Substitutions in a nanobody against D,D-heptose 1,7-bisphosphate phosphatase

The target, D,D-heptose 1,7-bisphosphate phosphatase: MNYTTIFLDRDGVINRKRDDDYVKHWGEFEFLPGVKEALKILTEKNYRLIVVTNQRGIARGLMTMEDLQDIHARMVGELTASGAEITAIFCCPHDKDQCDCRKPKTGMFLQAQQQMHEIEFAKSILIGDSLSDMEAGAKLGCRNILIGEDANYDCATSLSDAVAKYQL

The starting nanobody, numbered sequentially along the chain: QVQLVESGGGLVQPGGSLRLSCAASGFTFSNDISTWVRQAPGKGPEWIAVIYEDVIYTRTDSTKGRFTISRDNAKNTLYLQMTSLKPEDTALYYCAKYPGHDRNLWIAYRGPGTQVTVSS

Computed backbone of the complex, before any changes:
């Protein structure tokens, strides 16, 4: 199967997840080991790399949309400097049950396809660290890879491991 | 309406220099993420550099210290200074921005580009 698009969760896949909290400014953002190199490899293989992220901290008033944009601008800048190119970032700033975009709902993925008509979910991979990611991917017909351990899914210990293990 | 217009490309010998310009209307470079991107024939786009506010990120592998992004806020113009040009730098160069009015980051605006050809 020739895959053309990789959808990536942000927290727990690209950056270290903050337990019981959110990444609210750049100082709290930490790339996970090997992620920049993994994303560079995927860029060199001409994958369309699309970040899809739930950001409930905005609805909870713990950060602003401007804070999130600053984080994502700096993330993109550092990835670009290392040779990794993110095609797009889609975020859900809403609280639970207030939208169609918060994973496991599929709205962010449908927005991506609306803007990039060439996206075919059957030729797409979704890499996430939670069951909400896996559920969203299943609804769309994506190939799912879980960063974590679960007998029901193709698993990896990191994005770097996923790239090597599944020959992405 | 957002418009981006690149200029300053052309034919140059190996080892030469060029300064590319990207004039913007309908938005302000100082408020958004702006990039220089190149695309060689038969290849995918390659992001060269990003500028966001006063922070600059420059690709460190393929252009390694030879290309510098800068901005003139008074003229609302983005620049790419290229030095020590090589034949592999031959490409269509364009500037692009992420949309600033949306919660999502998606490159919605690109200029038509300016061709750079490095050949003896």
């Amino acid at each position: 199967m020739n895959y053309t698009t990789i959808f990536l969760d942000r927290d727990g896949v690209i950056n270290r997840k903050r337990d019981d909290d959110y990444v609210k400014h750049w100082g709290e953002f930490e790339f996970l080991p090997g992620v920049k190199e993994a994303l560079k490899i995927l860029t060199e293989k001409n994958y369309r790399l699309i970040v899809v992220t739930n950001q409930r901290g905005i609805a909870r008033g713990l950060m602003t949309m401007e804070d999130l944009q600053d984080i994502h601008a700096r993330m993109v800048g550092e990835l670009t400097a290392s040779g990794a190119e993110i095609t797009a970032i889609f975020c859900c700033p809403h609280d639970k049950d207030q939208c169609d975009c918060r994973k496991p709902k599929t709205g962010m993925f449908l927005q991506a396809q609306q803007q990039m008509h060439e996206i075919e979910f059957a030729k797409s991979i979704l890499i996430g660290d939670s069951l909400s990611d896996m559920e969203a991917g299943a609804k769309l017909g994506c190939r799912n890879i879980l960063i974590g351990e679960d007998a029901n899914y193709d698993c990896a210990t990191s994005l770097s491991d996923a790239v090597a293990k599944y020959q992405l | 309406q957002v418009q981006l217009v690149e200029s300053g490309g052309g034919l140059v010998q190996p080892g030469g220099s060029l300064r590319l310009s990207c004039a913007a209307s309908g938005f302000t470079f100082s408020n958004d993420i702006s990039t220089w991107v190149r695309q060689a024939p038969g290849k995918g786009p390659e992001w060269i550099a990003v500028i966001y506010e006063d922070v600059i990120y420059t690709r460190t592998d393929s252009t390694k210290g030879r290309f510098t992004i800068s901005r003139d806020n008074a003229k609302n113009t983005l620049y790419l200074q290229m030095t020590s040009l090589k034949p592999e730098d031959t490409a269509l160069y364009y500037c692009a921005k992420y949309p600033g009015h949306d919660r999502n980051l998606w490159i919605a605006y690109r200029g038509p580009g300016t061709q750079v050809t490095v050949s003896s």

Nothing was measured in the lab; every structure and every outcome here was a computed prediction.

1. The Asn104→Ser mutant was predicted to bind far less well than the starting design. In the binder's CDR3, Asn104 had rested against target Phe90 and hydrogen-bonded to Gln111 and the backbone of Cys91. With serine there, the nanobody could not be placed reliably on the target. The shorter side chain probably could not span the same partners, and the start remained the working design.

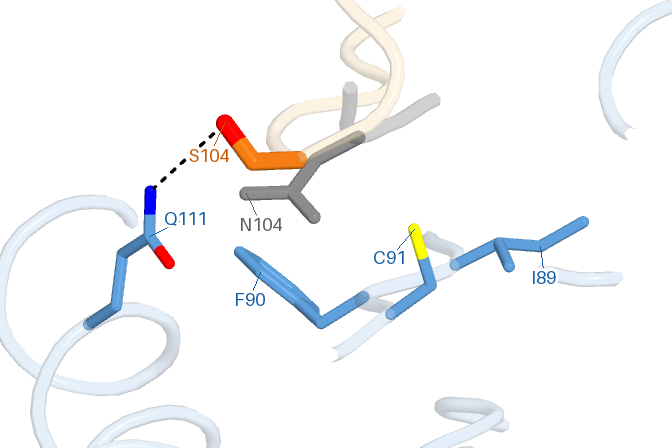
Asn104→Ser, with the old side chain in gray, the new one in orange, and target Ile89, Phe90, Cys91 and Gln111 in blue. Throughout, dashed lines are the polar contacts of just the one model drawn; the text counts only contacts that most of the models share.

2. The predicted effect of Asp102→Asn was much weaker binding. This CDR3 aspartate had hydrogen-bonded to target Gln69 through its backbone, which asparagine could equally have done, yet no convincing complex emerged. The contact did not explain the loss; perhaps the negative charge helped to hold the loop in shape.

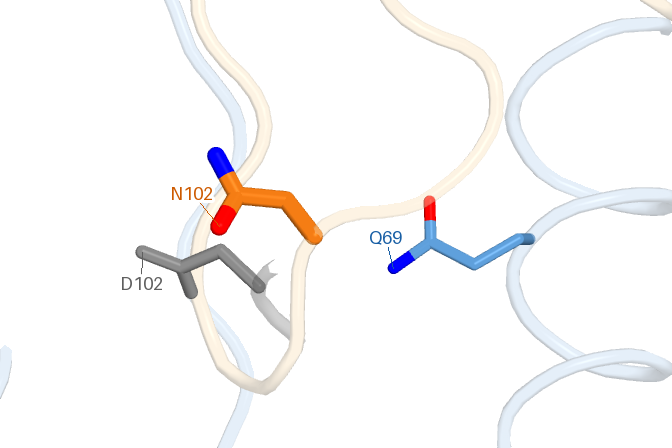
Asp102→Asn beside target Gln69.

3. Introducing Tyr57→Asn sharply lowered the predicted affinity. The tyrosine, in CDR2, had lain over Gly77 and Glu78 on a target helix, and the mutant had no dependable binding mode. A glycine leaves a flat, exposed patch of helix that an aromatic ring covers well, and a small polar amide was presumably a poor replacement.

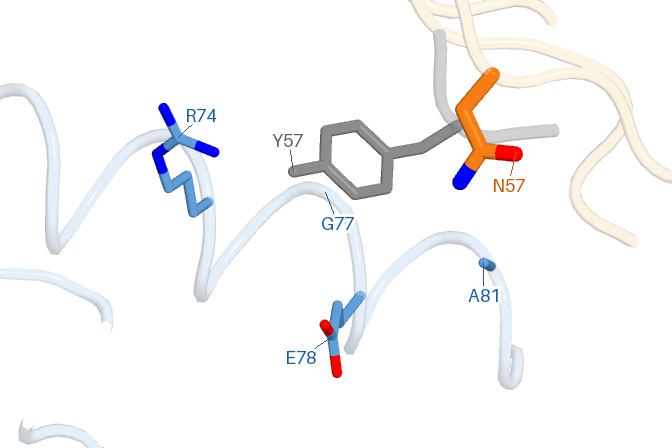
Tyr57→Asn with target Arg74, Gly77, Glu78 and Ala81.

4. Modeling suggested that with Arg103→Thr + Trp106→Ile the binder gained affinity. In CDR3, Arg103 had stretched across target Met65, Cys91 and Pro93, of which threonine kept only Met65. Trp106 had leaned on target Ala88 and Gln115, hydrogen-bonding to the latter, whereas isoleucine settled against Phe90. Binder Thr60 also lost its side-chain hydrogen bond to the backbone of target Ala81. With these losses, the contacts gave no obvious reason for the gain, although a compact hydrophobic group next to Phe90 may have suited the loop. Neither substitution could be credited alone, and both were carried into the working design.

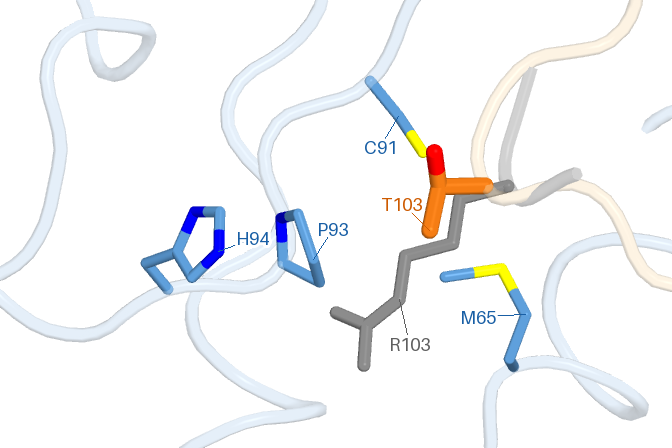
Arg103→Thr with target Met65, Cys91, Pro93 and His94.

5. The binder bearing Tyr52→Trp was expected to hold the target far less tightly than the working design. Tyr52, in CDR2, had hydrogen-bonded to target Asp70 while fitting against Asp70, Ala73 and Arg74. Tryptophan kept the hydrogen bond and most of the packing but no longer met Arg74, and binder Arg59 came away from target Gly83. These were modest changes for so large a penalty, though the bulkier ring may have seated poorly on the helix.

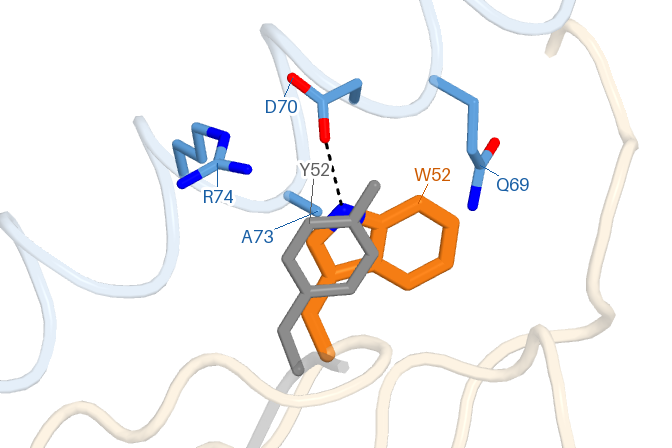
Tyr52→Trp with target Gln69, Asp70, Ala73 and Arg74.

6. In predicted binding, the Tyr57→Leu + Asn104→Ser mutant fell far short of the working design. It gave up both the ring over target Gly77 and Glu78 and the amide that reached Cys91 and Gln111, and its position on the target became uncertain. Serine had already been very costly alone in the starting design, so this mutant said little about whether leucine could stand in for Tyr57.

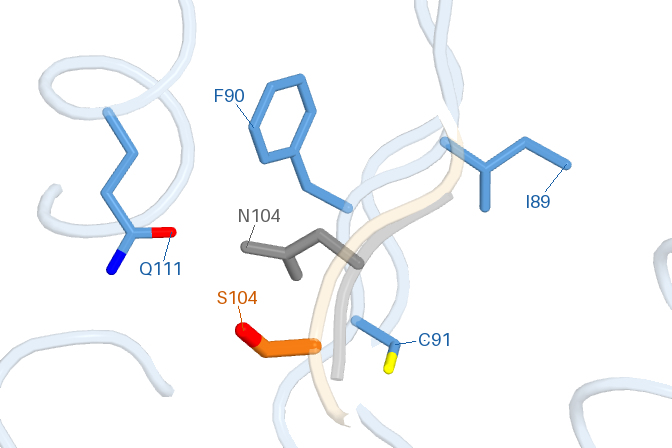
Asn104→Ser with target Ile89, Phe90, Cys91 and Gln111.

7. His101→Thr was predicted to make binding neither stronger nor weaker. Both the old and the new CDR3 residue only grazed target Gln69, which suggested that little depended on this side chain. A hydrogen bond from binder Tyr98 to the backbone of target Ile86 disappeared at no evident cost. The working design kept His101.

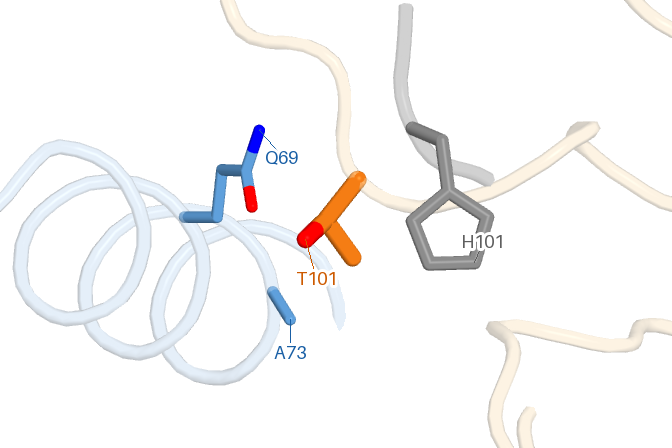
His101→Thr near target Gln69 and Ala73, with the previous binder superimposed on the new pose.

8. Putting Arg59→Glu + Ile106→His into the binder greatly reduced its computed affinity. Arg59, in CDR2, had lain against target Gly83 and formed a salt bridge with Glu85, while Ile106 had touched target Phe90. No trustworthy complex was obtained. Glutamate would be expected to repel Glu85, and histidine is a more polar neighbor for Phe90, but the two effects could not be separated.

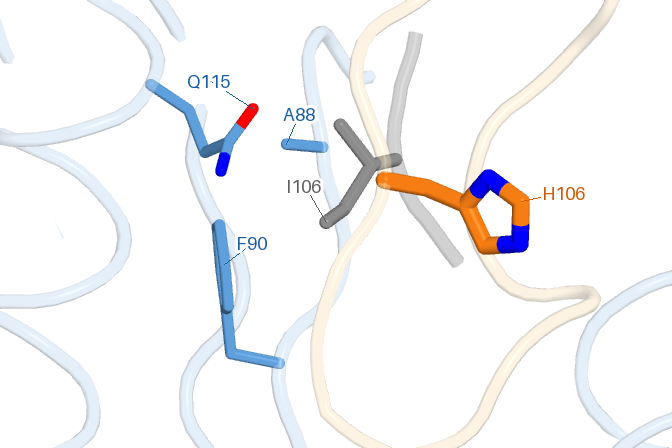
Ile106→His with target Ala88, Phe90 and Gln115.

9. With Tyr52→His + Arg59→Asn, modeling indicated that the binder lost much of its affinity. These CDR2 substitutions left it without a well-defined orientation on the target. Histidine may have been too short to reproduce the tyrosine's hydrogen bond to target Asp70 and its packing along the helix, and neutral asparagine could not form the salt bridge to Glu85. Either or both could have been responsible.

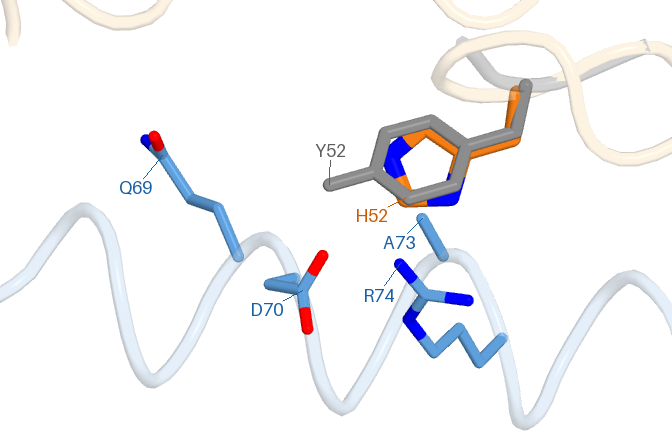
Tyr52→His with target Gln69, Asp70, Ala73 and Arg74, the mutant superimposed on the earlier design's pose.

10. The binder carrying Tyr52→Lys + Ile107→Asn was predicted to stick far more weakly than the working design. Lysine might in principle have paired with target Asp70, but it lacked the flat ring that had covered Ala73 and Arg74, and no reliable arrangement was found. Ile107, in CDR3, had only brushed target Thr87. That made the lost tyrosine the likelier cause, although a role for Ile107 in supporting the loop could not be excluded.

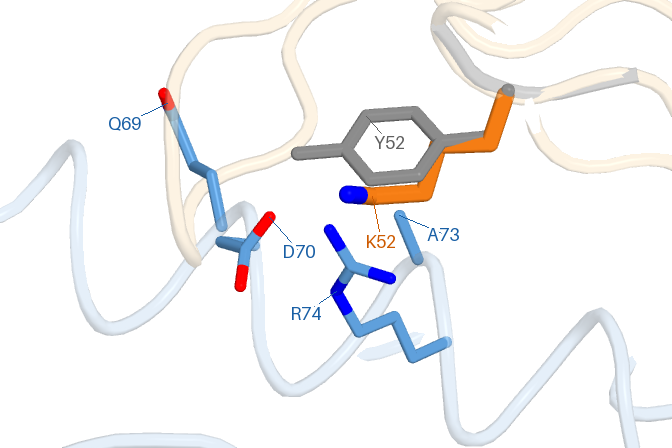
Tyr52→Lys with target Gln69, Asp70, Ala73 and Arg74, the mutant overlaid on the earlier design's pose.

11. The Glu53→Lys mutant far outperformed the working design in predicted binding. Glu53, in CDR2, had made no consistent contact in that design, and in the starting complex it had sat near the like charge of target Asp70. Lysine formed a salt bridge with Asp70, which apparently outweighed its own closeness to target Arg74. The nanobody also shifted, and its CDR3 contacts changed. Binder Thr103 now hydrogen-bonded to target Gln115, and Asn104 bonded to the backbone of target Ile89 through both main chain and side chain. Meanwhile, binder Leu105 gave up its backbone bond to Ile89, and Tyr98 its bond to target Ile86. The gain may therefore have come from the new seating as well as the charge pair. Lys53 joined Thr103 and Ile106 in the working design.

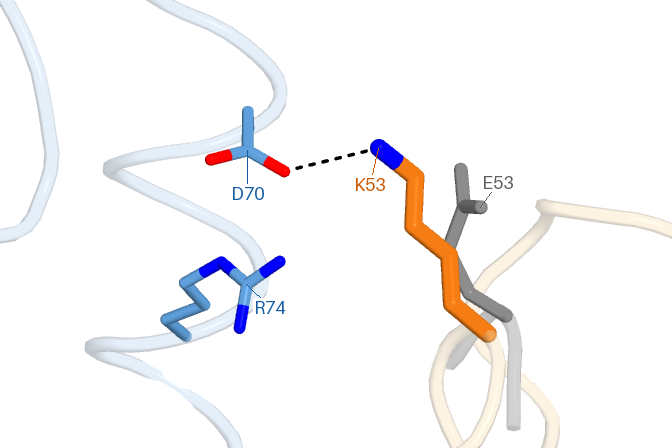
Glu53→Lys with target Asp70 and Arg74.

12. The computed result of Asn104→Ala was weaker binding. In the shifted complex, Asn104 had hydrogen-bonded to target Ile89 and Gln115 and nestled against Phe90 and Gln115. Alanine retained only the Phe90 contact. Its neighbors found other partners, binder Asp102 bonding to target Gln69 and Thr103 to Cys91, but Thr103 let go of target Gln115 and Leu105 of Met116. As with serine earlier, the simplest reading was that the amide anchored CDR3 beside the target strand.

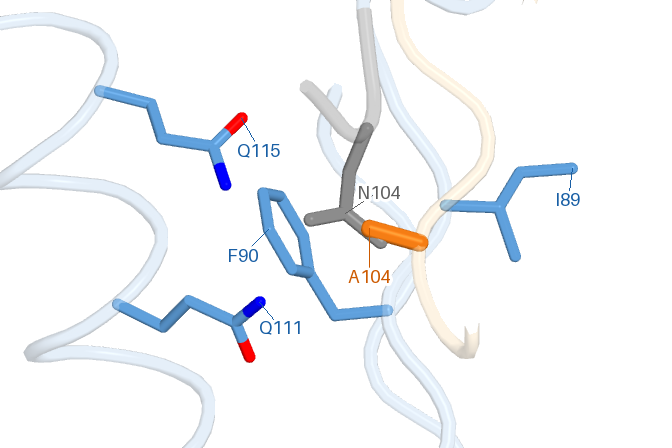
Asn104→Ala with target Ile89, Phe90, Gln111 and Gln115.

13. Introducing Tyr52→Trp, now alongside Lys53, lowered the modeled affinity. Tryptophan kept the hydrogen bond to target Asp70 and reached Gln69, but again missed Arg74. Binder Thr103 traded its bond to target Gln115 for packing against Met65 and Cys91, Asn104 lost its main-chain pairing with target Ile89, and Thr60 regained its bond to target Ala81. Tyrosine had thus been preferred in both backgrounds, possibly because the larger ring disturbed the fit elsewhere.

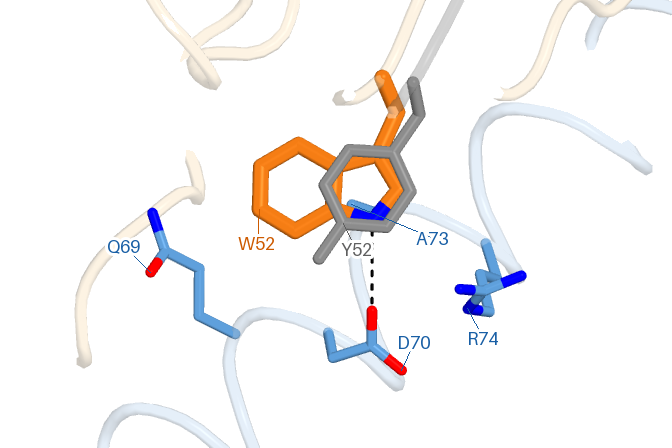
Tyr52→Trp beside target Gln69, Asp70, Ala73 and Arg74.

14. According to the modeling, Phe29→Ile cost the binder affinity. Neither residue at this CDR1 position made lasting contact with the target, so the effect was presumably indirect. A phenylalanine here usually tucks into the nanobody and supports its loops. In the mutant, binder Asn104 bonded to the backbone of target Cys91 in place of Ile89, Thr103 left target Gln115 for Met65, and Asp102 bonded to target Gln69, much as in the earlier designs.

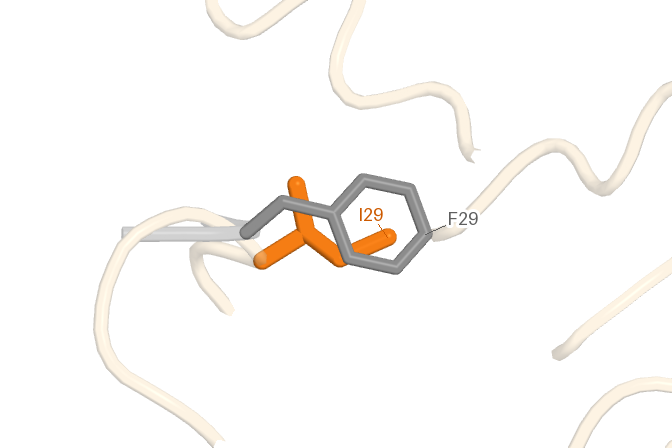
Phe29→Ile, with no target residue near enough to be drawn.

15. The binder with Ile33→Val + Lys53→Pro was expected to grip the target much less well than the working design. Ile33, in CDR1, had touched target Ala73, and Lys53 had paired with Asp70. The mutant could not be positioned with any certainty. Proline removed the charge and may have distorted CDR2, while valine shortened a hydrophobic side chain, but their separate contributions were unknown.

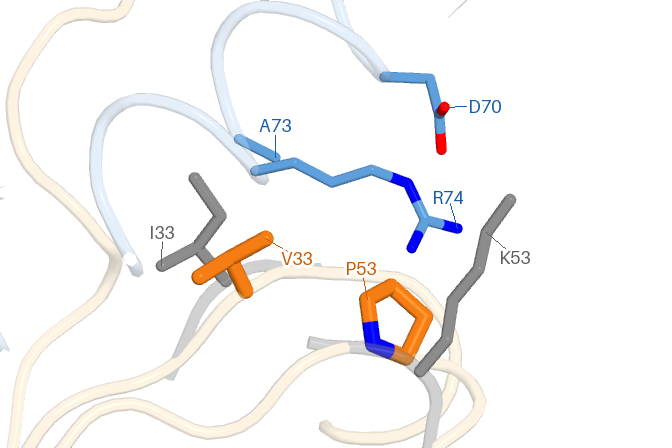
Ile33→Val + Lys53→Pro with target Asp70, Ala73 and Arg74, the mutant superimposed on the earlier design's pose.

16. The predicted binding of the Ile56→Pro + Gly100→Met mutant lagged far behind that of the working design. Neither Ile56 in CDR2 nor Gly100 in CDR3 had consistently touched the target. Proline made no steady contact either, while methionine lay against target Gln69 and Ala73. The nanobody moved, and although Asn104 gained a bond to the backbone of target Cys91, Tyr52 lost target Arg74 and Arg59 lost its salt bridge to Glu85. Either the added bulk or the constrained backbone could have displaced it.

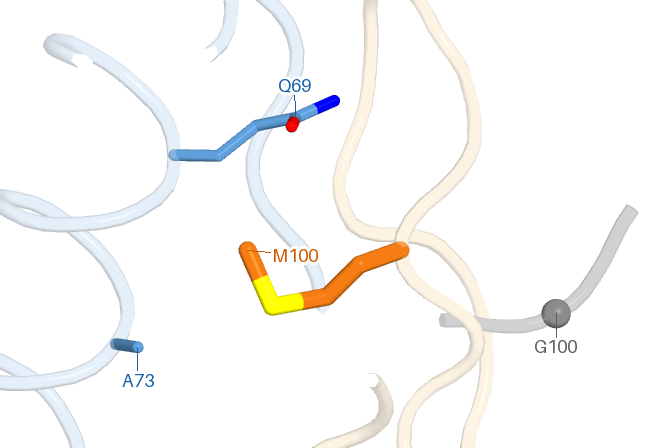
Gly100→Met near target Gln69 and Ala73, with the previous binder overlaid on the new pose.

The best design overall was mutant 11, carrying Glu53→Lys + Arg103→Thr + Trp106→Ile. Its interface was modeled with confidence, and it was predicted to bind far better than the start.

Its sequence: QVQLVESGGGLVQPGGSLRLSCAASGFTFSNDISTWVRQAPGKGPEWIAVIYKDVIYTRTDSTKGRFTISRDNAKNTLYLQMTSLKPEDTALYYCAKYPGHDTNLIIAYRGPGTQVTVSS

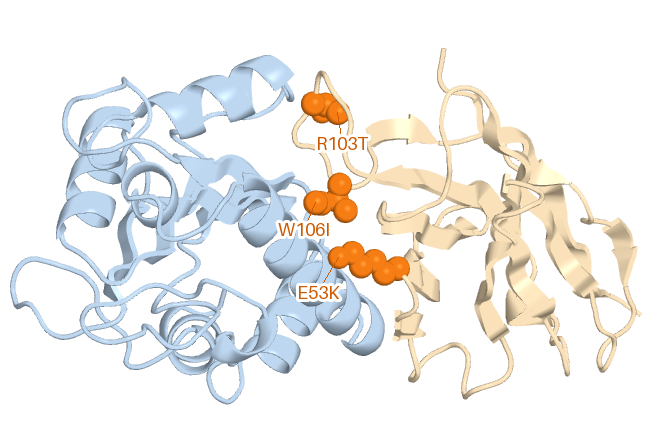
The whole final complex, with the target in pale blue, the binder in pale orange, and the side chains that differ from the start as orange spheres.

Along the target helix from Asp70 to Ala81, the predictions favored close packing and a complementary charge. Binder Lys53 paired with target Asp70, Tyr52 hydrogen-bonded to the same residue while covering Ala73 and Arg74, and Tyr57 lay over Gly77 and Glu78. Just past the helix, target Glu85 appeared to want a positive partner such as Arg59, although that residue was only ever changed together with another. Binder Ile33, Trp47, Val50, Thr60 and Asp61 also made contacts, but none was tested alone.

At the target strand around Ile89 and Phe90, the predictions favored asparagine at binder position 104, where it could bond to both the strand backbone and Gln115. Threonine at 103 and isoleucine at 106 were favored as a pair over the larger original residues. In the final complex, Thr103 bonded to target Gln115, Leu105 rested on Met116, and Ile106 fitted against Val76, Thr87 and Ile89.

The predictions argued against an acid at binder position 53, tryptophan at 52, asparagine at 57 and a shorter side chain at 104. Both mutants that put proline into CDR2 also fared badly, though each carried a second substitution. Finally, they favored keeping Phe29 and Asp102, whose replacement was costly even though their side chains made no steady contact with the target.